User: Which surface of this bacterial transporter does my nanobody cover?

Target: MSYLVATVKQIESCENLHIVAFDYRGQTLRMMSLDLADAIAIGTKVKLTIKPSHIALAKNFEGELSCSNQLQTTIVSITNGELLSAIKLDFLGTLLESIVTLSSSQRMDLRVGEEIVALIKASELSIDEVIND

Starting nanobody: QVQLVESGGGLVQAGGSLRLSCAASGFTFSYYSMAWYRQAPGKEREWVAAIGSGGGTARYADSVKGRFTISRDNAKNTVYLQMNSLKPEDTAVYYCNVLVFDDSGEPPEYWGQGTQVTVSA

Predicted starting complex, target first:
């Protein structure tokens, strides 16, 4: 699991559906939730989580993508298994992990030190816990 | 061993400018984002600015936007904070910060010793 600490910046609601925007060091992140806890309000500090298999990577791409979260990162580690490649990313001082197929990593010619965009759908970002400090 | 050494602090009048530097060693500097934090007496440490590994992505806390500029020189392993239009509220110890991946399983975070900035009215 990849984790990121952020502050709630905005909440938009329609019935049980919530679109929550967070601030992490000036970057806005968006989450879609159907069950937002009552304790979550603007200014709440939370630990966000995402599965490594839900982080896609893009490079040299021109166009528009529907993923609400498009994060500028740098590859700091690549670990190849038989079928999968684990890619560790620096994102504004937080470390994220993306798991892709080995064939995709090879086709994209991913290299340590390379800048790359991490893609996360709003539906695949979630709150792990509220941080009380 | 990762080391971060801040410099460039001092006493300056309100409206003045200072440039802070942070010399980094012990890791591949060009791979990692760098950040500046500050801590005023009696207050919690707060994030000020961050810059991505290539220098193209810079982010700022709302309190310093338009006045501070973060930059880096990857050939010199140095990150900078240019501080303009300084206010007494900017008085603090300024720290540079990096989180460096290693194989230990726990994400190590590194801090410098800090450099004092004092802004007089």
């Amino acid at each position: 699991m990849s984790y990121l600490v952020a502050t709630v910046k905005q909440i938009e609601s329609c019935e049980n559906l919530h679109i929550v925007a967070f601030d992490y060091r000036g970057q806005t992140l968006r989450m879609m939730s159907l069950d937002l806890a009552d304790a979550i309000a603007i200014g709440t500090k939370v630990k966000l989580t995402i599965k490594p298999s839900h982080i896609a990577l893009a490079k040299n791409f021109e166009g528009e993508l529907s993923c609400s979260n498009q994060l500028q990162t740098t590859i700091v580690s690549i670990t190849n298994g038989e079928l999968l490649s684990a890619i560790k990313l620096d994102f504004l001082g937080t470390l994220l992990e993306s798991i892709v197929t080995l064939s995709s990593s090879q086709r994209m010619d991913l290299r340590v030190g390379e800048e790359i965009v991490a893609l996360i759908k709003a539906s695949e970002l979630s709150i792990d816990e509220v941080i009380n400090d | 061993q990762v080391q971060l050494v801040e410099s460039g602090g001092g006493l300056v009048q309100a409206g003045g400018s200072l440039r802070l530097s942070c010399a980094a060693s012990g890791f591949t500097f060009s791979y990692y984002s760098m950040a500046w934090y500050r801590q005023a007496p009696g207050k919690e440490r707060e994030w000020v600015a961050a810059i991505g590994s290539g220098g193209g992505t810079a982010r700022y806390a709302d309190s310093v936007k338009g006045r501070f500029t973060i930059s880096r020189d990857n050939a010199k392993n140095t990150v900078y904070l240019q501080m303009n239009s300084l206010k007494p509220e900017d008085t603090a110890v300024y720290y540079c910060n990096v989180l460096v991946f290693d194989d230990s399983g726990e994400p190590p975070e590194y801090w410098g010793q800090g450099t004092q900035v004092t802004v007089s009215a």

Expert: It covers target strands bearing Thr74, Val76, Asp90 and Leu95, plus loops around Arg25 and Gly93. Numbering is sequential along each chain, not by an antibody scheme. All structures and binding outcomes here are computed, not measured.

User: Binder Phe101, in CDR3, rests against target Val76, Ser77, Lys88 and Leu95. What does Phe101Asp do?

Expert: This candidate is predicted to bind worse. The pose shifts, and Asp101 forms a backbone hydrogen bond with target Gly93, which probably cannot repay the lost ring packing.

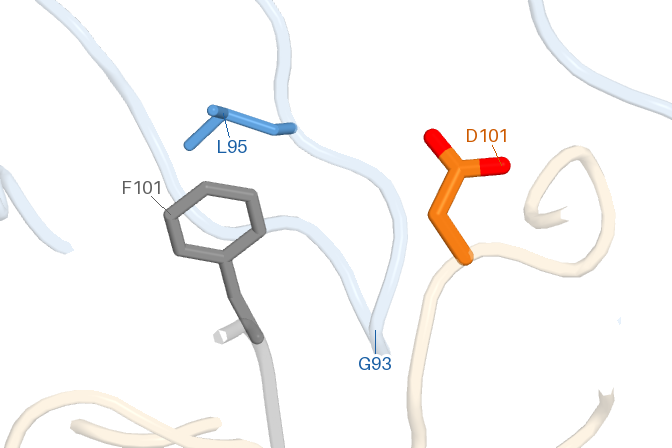
Phe101Asp near target Gly93 and Leu95, overlaid on the new pose, with the old side chain gray, the new orange and target residues blue. The close-ups each come from a single predicted structure, whose polar contacts are dashed; only those that persist from model to model count as bonds in the text.

User: What about Thr57Glu, Leu99Phe and Phe101Pro? Besides that ring, they replace a threonine grazing target Gln72 and Leu92 and a leucine against target Leu95.

Expert: The modelled interface deteriorates sharply. No reliable pose emerges, so contacts cannot explain why.

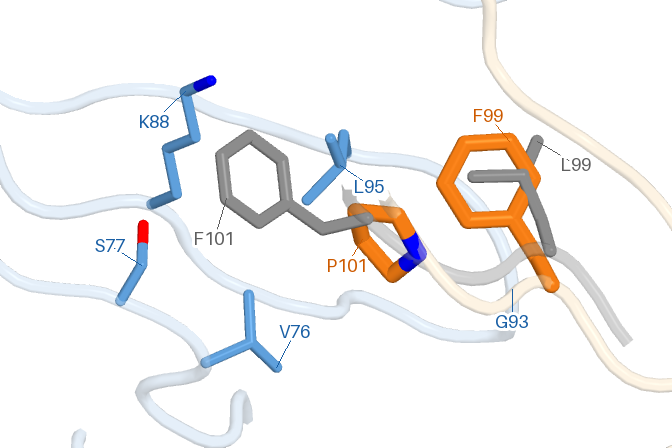
Phe101Pro and Leu99Phe near target Val76, Lys88 and Leu95.

User: And Tyr31Val, Asn97Leu and Phe101Met? The same ring goes, with a tyrosine against target Val112 and Gly113 and an asparagine skimming target Arg25.

Expert: Predicted binding is greatly reduced, with no dependable pose. Losing both aromatics may matter, but no mutation is isolated.

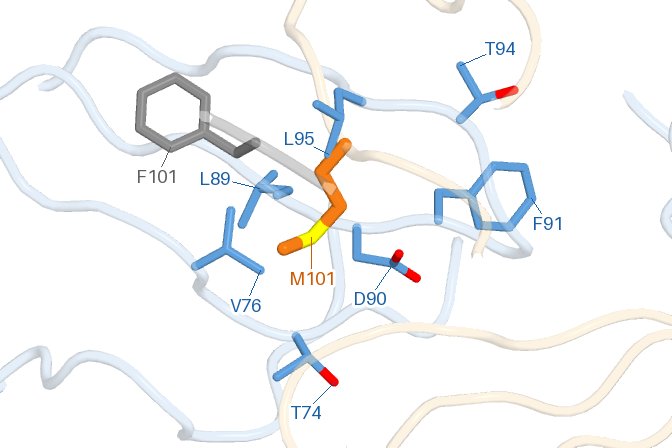
Phe101Met overlaid on the earlier pose, near target Val76, Asp90 and Leu95.

User: Binder Gly54 brushes target Glu115, while binder Leu99 meets target Leu95. How do Gly54Ile and Leu99Glu fare?

Expert: They underperform badly in silico, leaving the placement uncertain. Added bulk in CDR2 or a charge beside the target's leucine could be responsible.

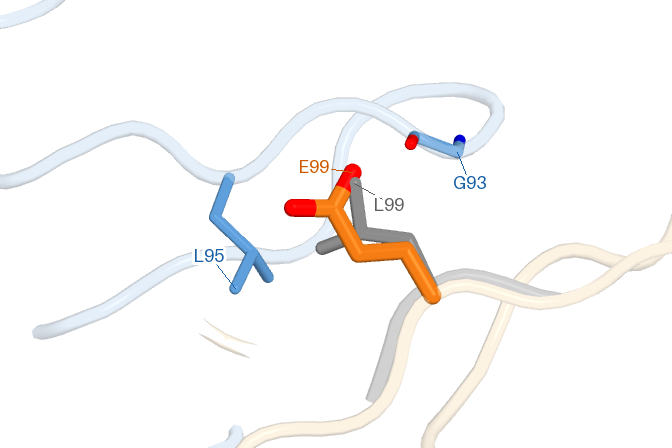
Leu99Glu overlaid on the earlier pose, near target Gly93 and Leu95.

User: What if Leu99Val alone alters that contact with target Leu95?

Expert: The modelled interface improves greatly, making this the baseline. Val99 now sits against target Gly93, suggesting that a shorter side chain fits this loop more comfortably.

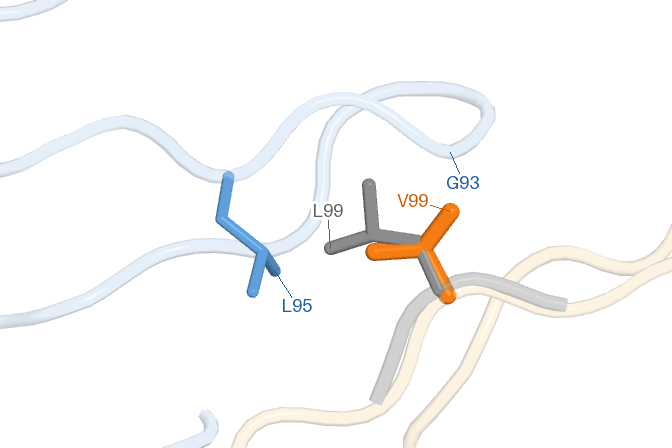
Leu99Val beside target Gly93 and Leu95.

User: Next come Gly52Ser, Gly54Ser and Val99Asn. The glycines graze target Leu92 and Glu115 respectively, and the valine touches target Gly93.

Expert: This is a better predicted binder, and all three mutations carry forward. Ser52 still only grazes target Leu92, but Ser54 hydrogen-bonds to target Glu115. Asn99 bonds to the backbone of target Gly93 and contacts target Leu95. These new polar partners plausibly outweigh a lost bond between binder Arg59 and target Gln27, though credit cannot be divided.

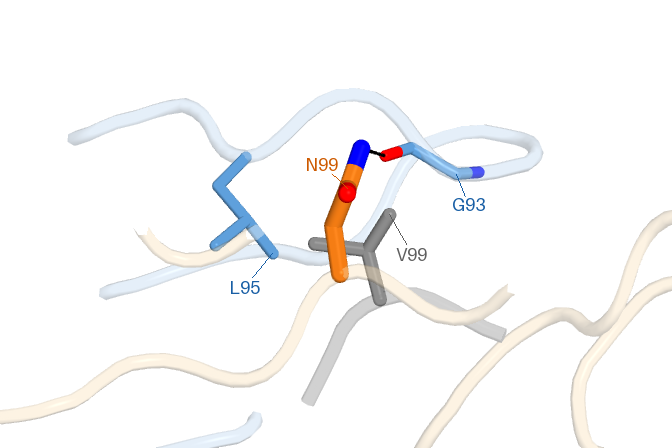
Val99Asn beside target Gly93 and Leu95.

User: Binder Ser52 and Thr57 both lightly touch target Leu92. What follows from Ser52Asn and Thr57Ile?

Expert: Predicted binding is improved, and both join the baseline. Ile57 packs against target Gln72, Asn52 skims target Leu92 and Glu115, and binder Tyr31 gains target Val76. The extra packing may explain the pair's advantage.

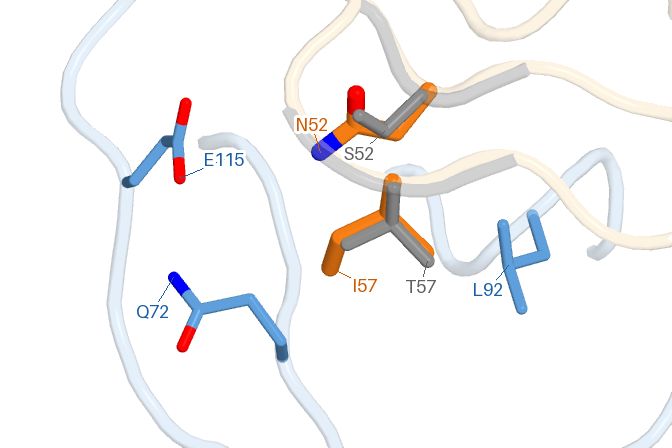
Thr57Ile and Ser52Asn near target Gln72, Leu92 and Glu115.

User: How about Tyr32Leu and Val100Leu? The tyrosine covers target Val76, Asp90 and Leu95, the last of which the valine just reaches.

Expert: This candidate is predicted to bind far worse. Leu32 keeps only target Asp90, Leu100 remains peripheral, and binder Tyr31 and Asn99 lose some packing. Leucine probably cannot span the patch that the broad ring covers.

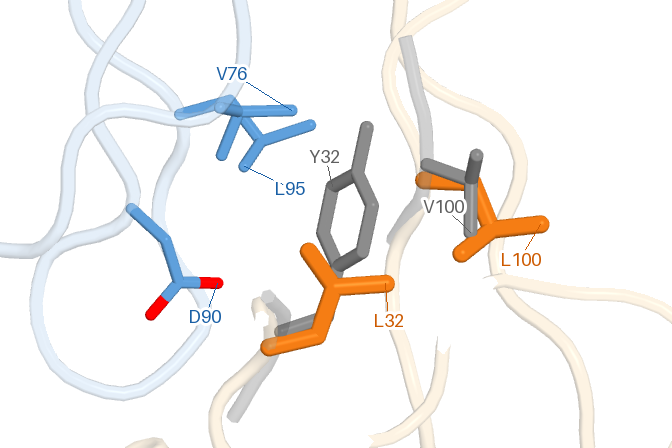
Tyr32Leu and Val100Leu near target Val76, Asp90 and Leu95.

User: And Asn52Gly with Asn99Glu? The first asparagine skims target Leu92 and Glu115; the second engages target Gly93 and Leu95.

Expert: The modelled interface deteriorates markedly. Gly52 makes no stable contact, and Glu99 keeps target Leu95 but loses the Gly93 bond. Unlike an amide, a carboxylate cannot donate a hydrogen bond, which may contribute.

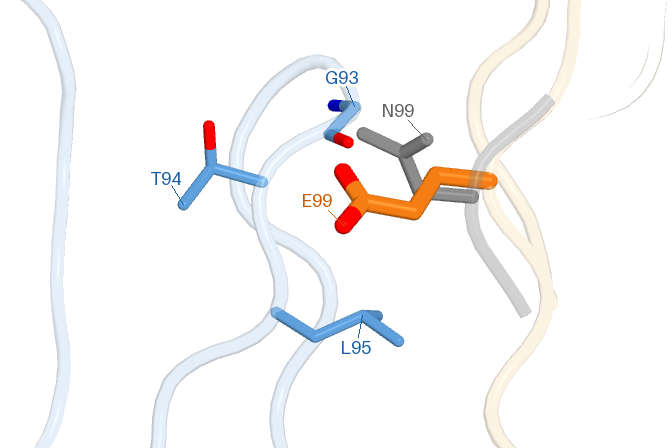
Asn99Glu beside target Gly93, Thr94 and Leu95.

User: Consider Tyr31Arg, Ala50Ser and Arg59Met. The tyrosine contacts target Val76, Val112 and Gly113, the alanine brushes target Arg25, and the arginine lies against target Arg25 and Gly26.

Expert: Together they make a poorer predicted binder. Arg31 retains only target Val112, Met59 only target Gly26, and Ser50 merely grazes target Arg25 and Leu92. Thinner packing is a likely cause.

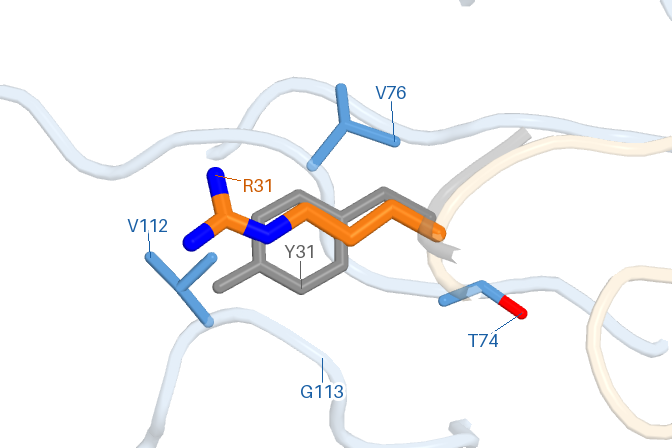
Tyr31Arg near target Val76, Val112 and Gly113.

User: What of Ser54Asp and Phe101Tyr? The serine bonds to target Glu115, and the ring meets target Val76, Lys88 and Leu95.

Expert: Predicted binding is essentially unchanged, so the baseline stays. Asp54 puts a like charge near target Glu115, while Tyr101 rests on target Ser77 and Lys88. The contacts do not explain why the apparent repulsion is tolerated.

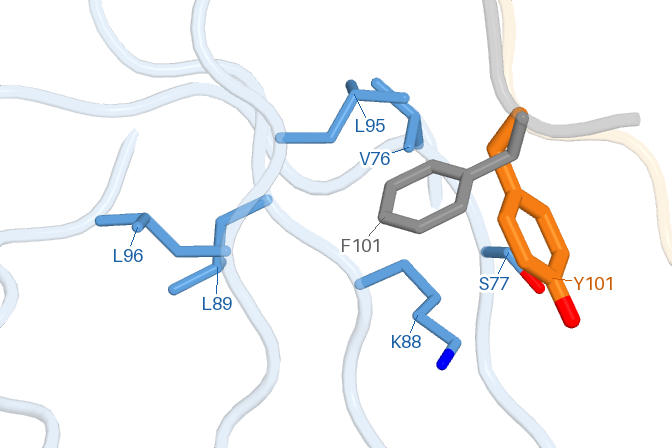
Phe101Tyr near target Val76, Ser77, Lys88 and Leu95.

User: Now Tyr31Asn, Ser33Asn and Pro108Ile? The tyrosine covers target Val76, Val112 and Gly113, the serine bonds to target Asp90 and the Leu92 and Gly93 backbone, and the proline touches target Leu95.

Expert: This candidate underperforms severely in silico and has no trustworthy pose. Disrupting the serine's close hydrogen bonds is one possible reason.

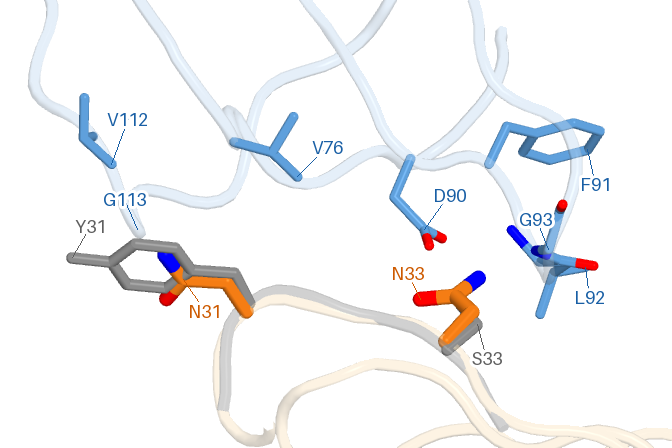
Ser33Asn and Tyr31Asn overlaid on the earlier pose, near target Asp90, Leu92 and Val112.

User: Tyr31Leu, Ser53Gln and Phe101Tyr change two rings touching target Val76 and a serine bonded to target Thr74. What happens?

Expert: Predicted binding is reduced. Gln53 bonds to target Thr74 and Glu115, but Leu31 and Tyr101 miss target Val76, and binder Ser33 loses its bonds to the target backbone. Those losses seem to outweigh the added bond.

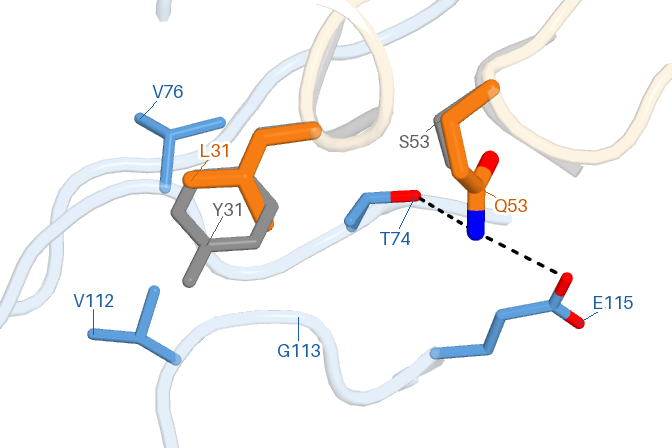
Tyr31Leu and Ser53Gln near target Thr74, Val76, Val112 and Glu115.

User: And Arg59Gln with Phe101Glu? The arginine contacts target Arg25 and Gly26; the ring, target Val76, Lys88 and Leu95.

Expert: The prediction is about level, and neither mutation is kept. Gln59 preserves the arginine's contacts. Glu101 forms a salt bridge with target Lys88, perhaps offsetting lost hydrophobic packing.

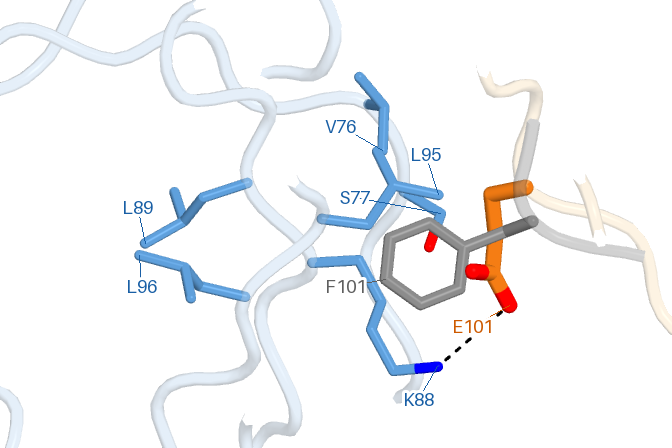
Phe101Glu near target Val76, Lys88 and Leu95.

User: What about Tyr31Val, Ser53Ile and Arg59His? The tyrosine meets target Val76, Val112 and Gly113, the serine target Thr74, and the arginine target Arg25 and Gly26.

Expert: It is a much poorer predicted binder. Without a credible pose, the loss cannot be traced to particular contacts.

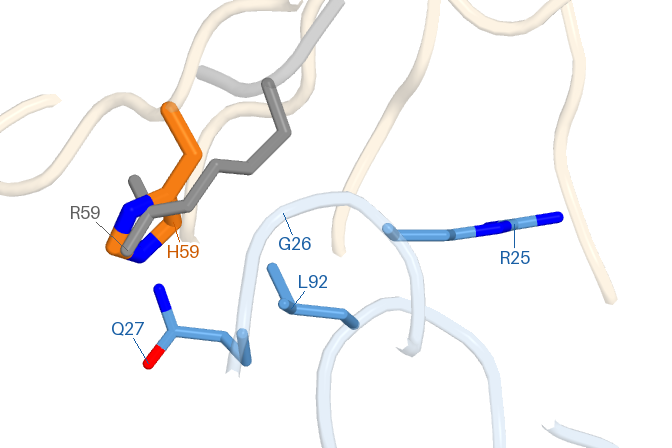
Arg59His near target Arg25, Gly26, Gln27 and Leu92.

User: Which design comes out best overall?

Expert: The baseline carrying Gly52Asn, Gly54Ser, Thr57Ile and Leu99Asn, which is predicted to bind far better than the start, with a confidently modelled interface.

Final nanobody: QVQLVESGGGLVQAGGSLRLSCAASGFTFSYYSMAWYRQAPGKEREWVAAINSSGGIARYADSVKGRFTISRDNAKNTVYLQMNSLKPEDTAVYYCNVNVFDDSGEPPEYWGQGTQVTVSA

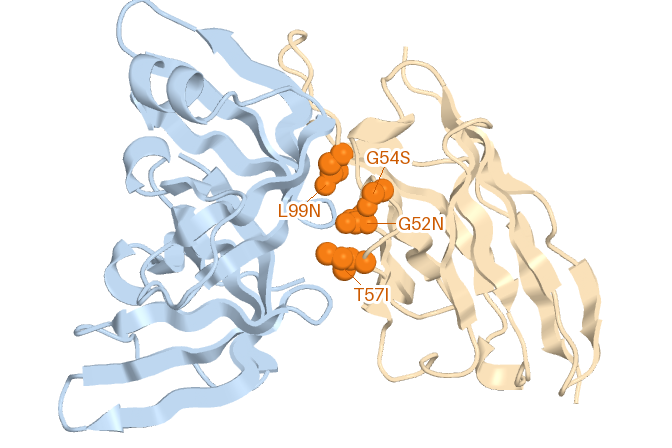
The final complex, target pale blue and binder pale orange, with side chains that differ from the start as orange spheres.

User: So what does this target want from a binder?

Expert: The predictions favor a compact residue at binder position 99: valine, or asparagine bonding to target Gly93. In CDR1, they favor tyrosines at 31 and 32 over target Val76, and Ser33 bonding to target Asp90 and the adjoining loop. In CDR2, the preferred design pairs Ser53 with target Thr74, Ser54 with target Glu115 and Ile57 with target Gln72, while binder Tyr37, Trp47 and Arg59 surround target Arg25. Binder position 101 suits phenylalanine, though tyrosine or glutamate can be tolerated in combination.

The predictions disfavor aspartate at 101 and, less certainly because those mutations come in groups, glutamate or a large ring at 99 and removal of the CDR1 aromatics.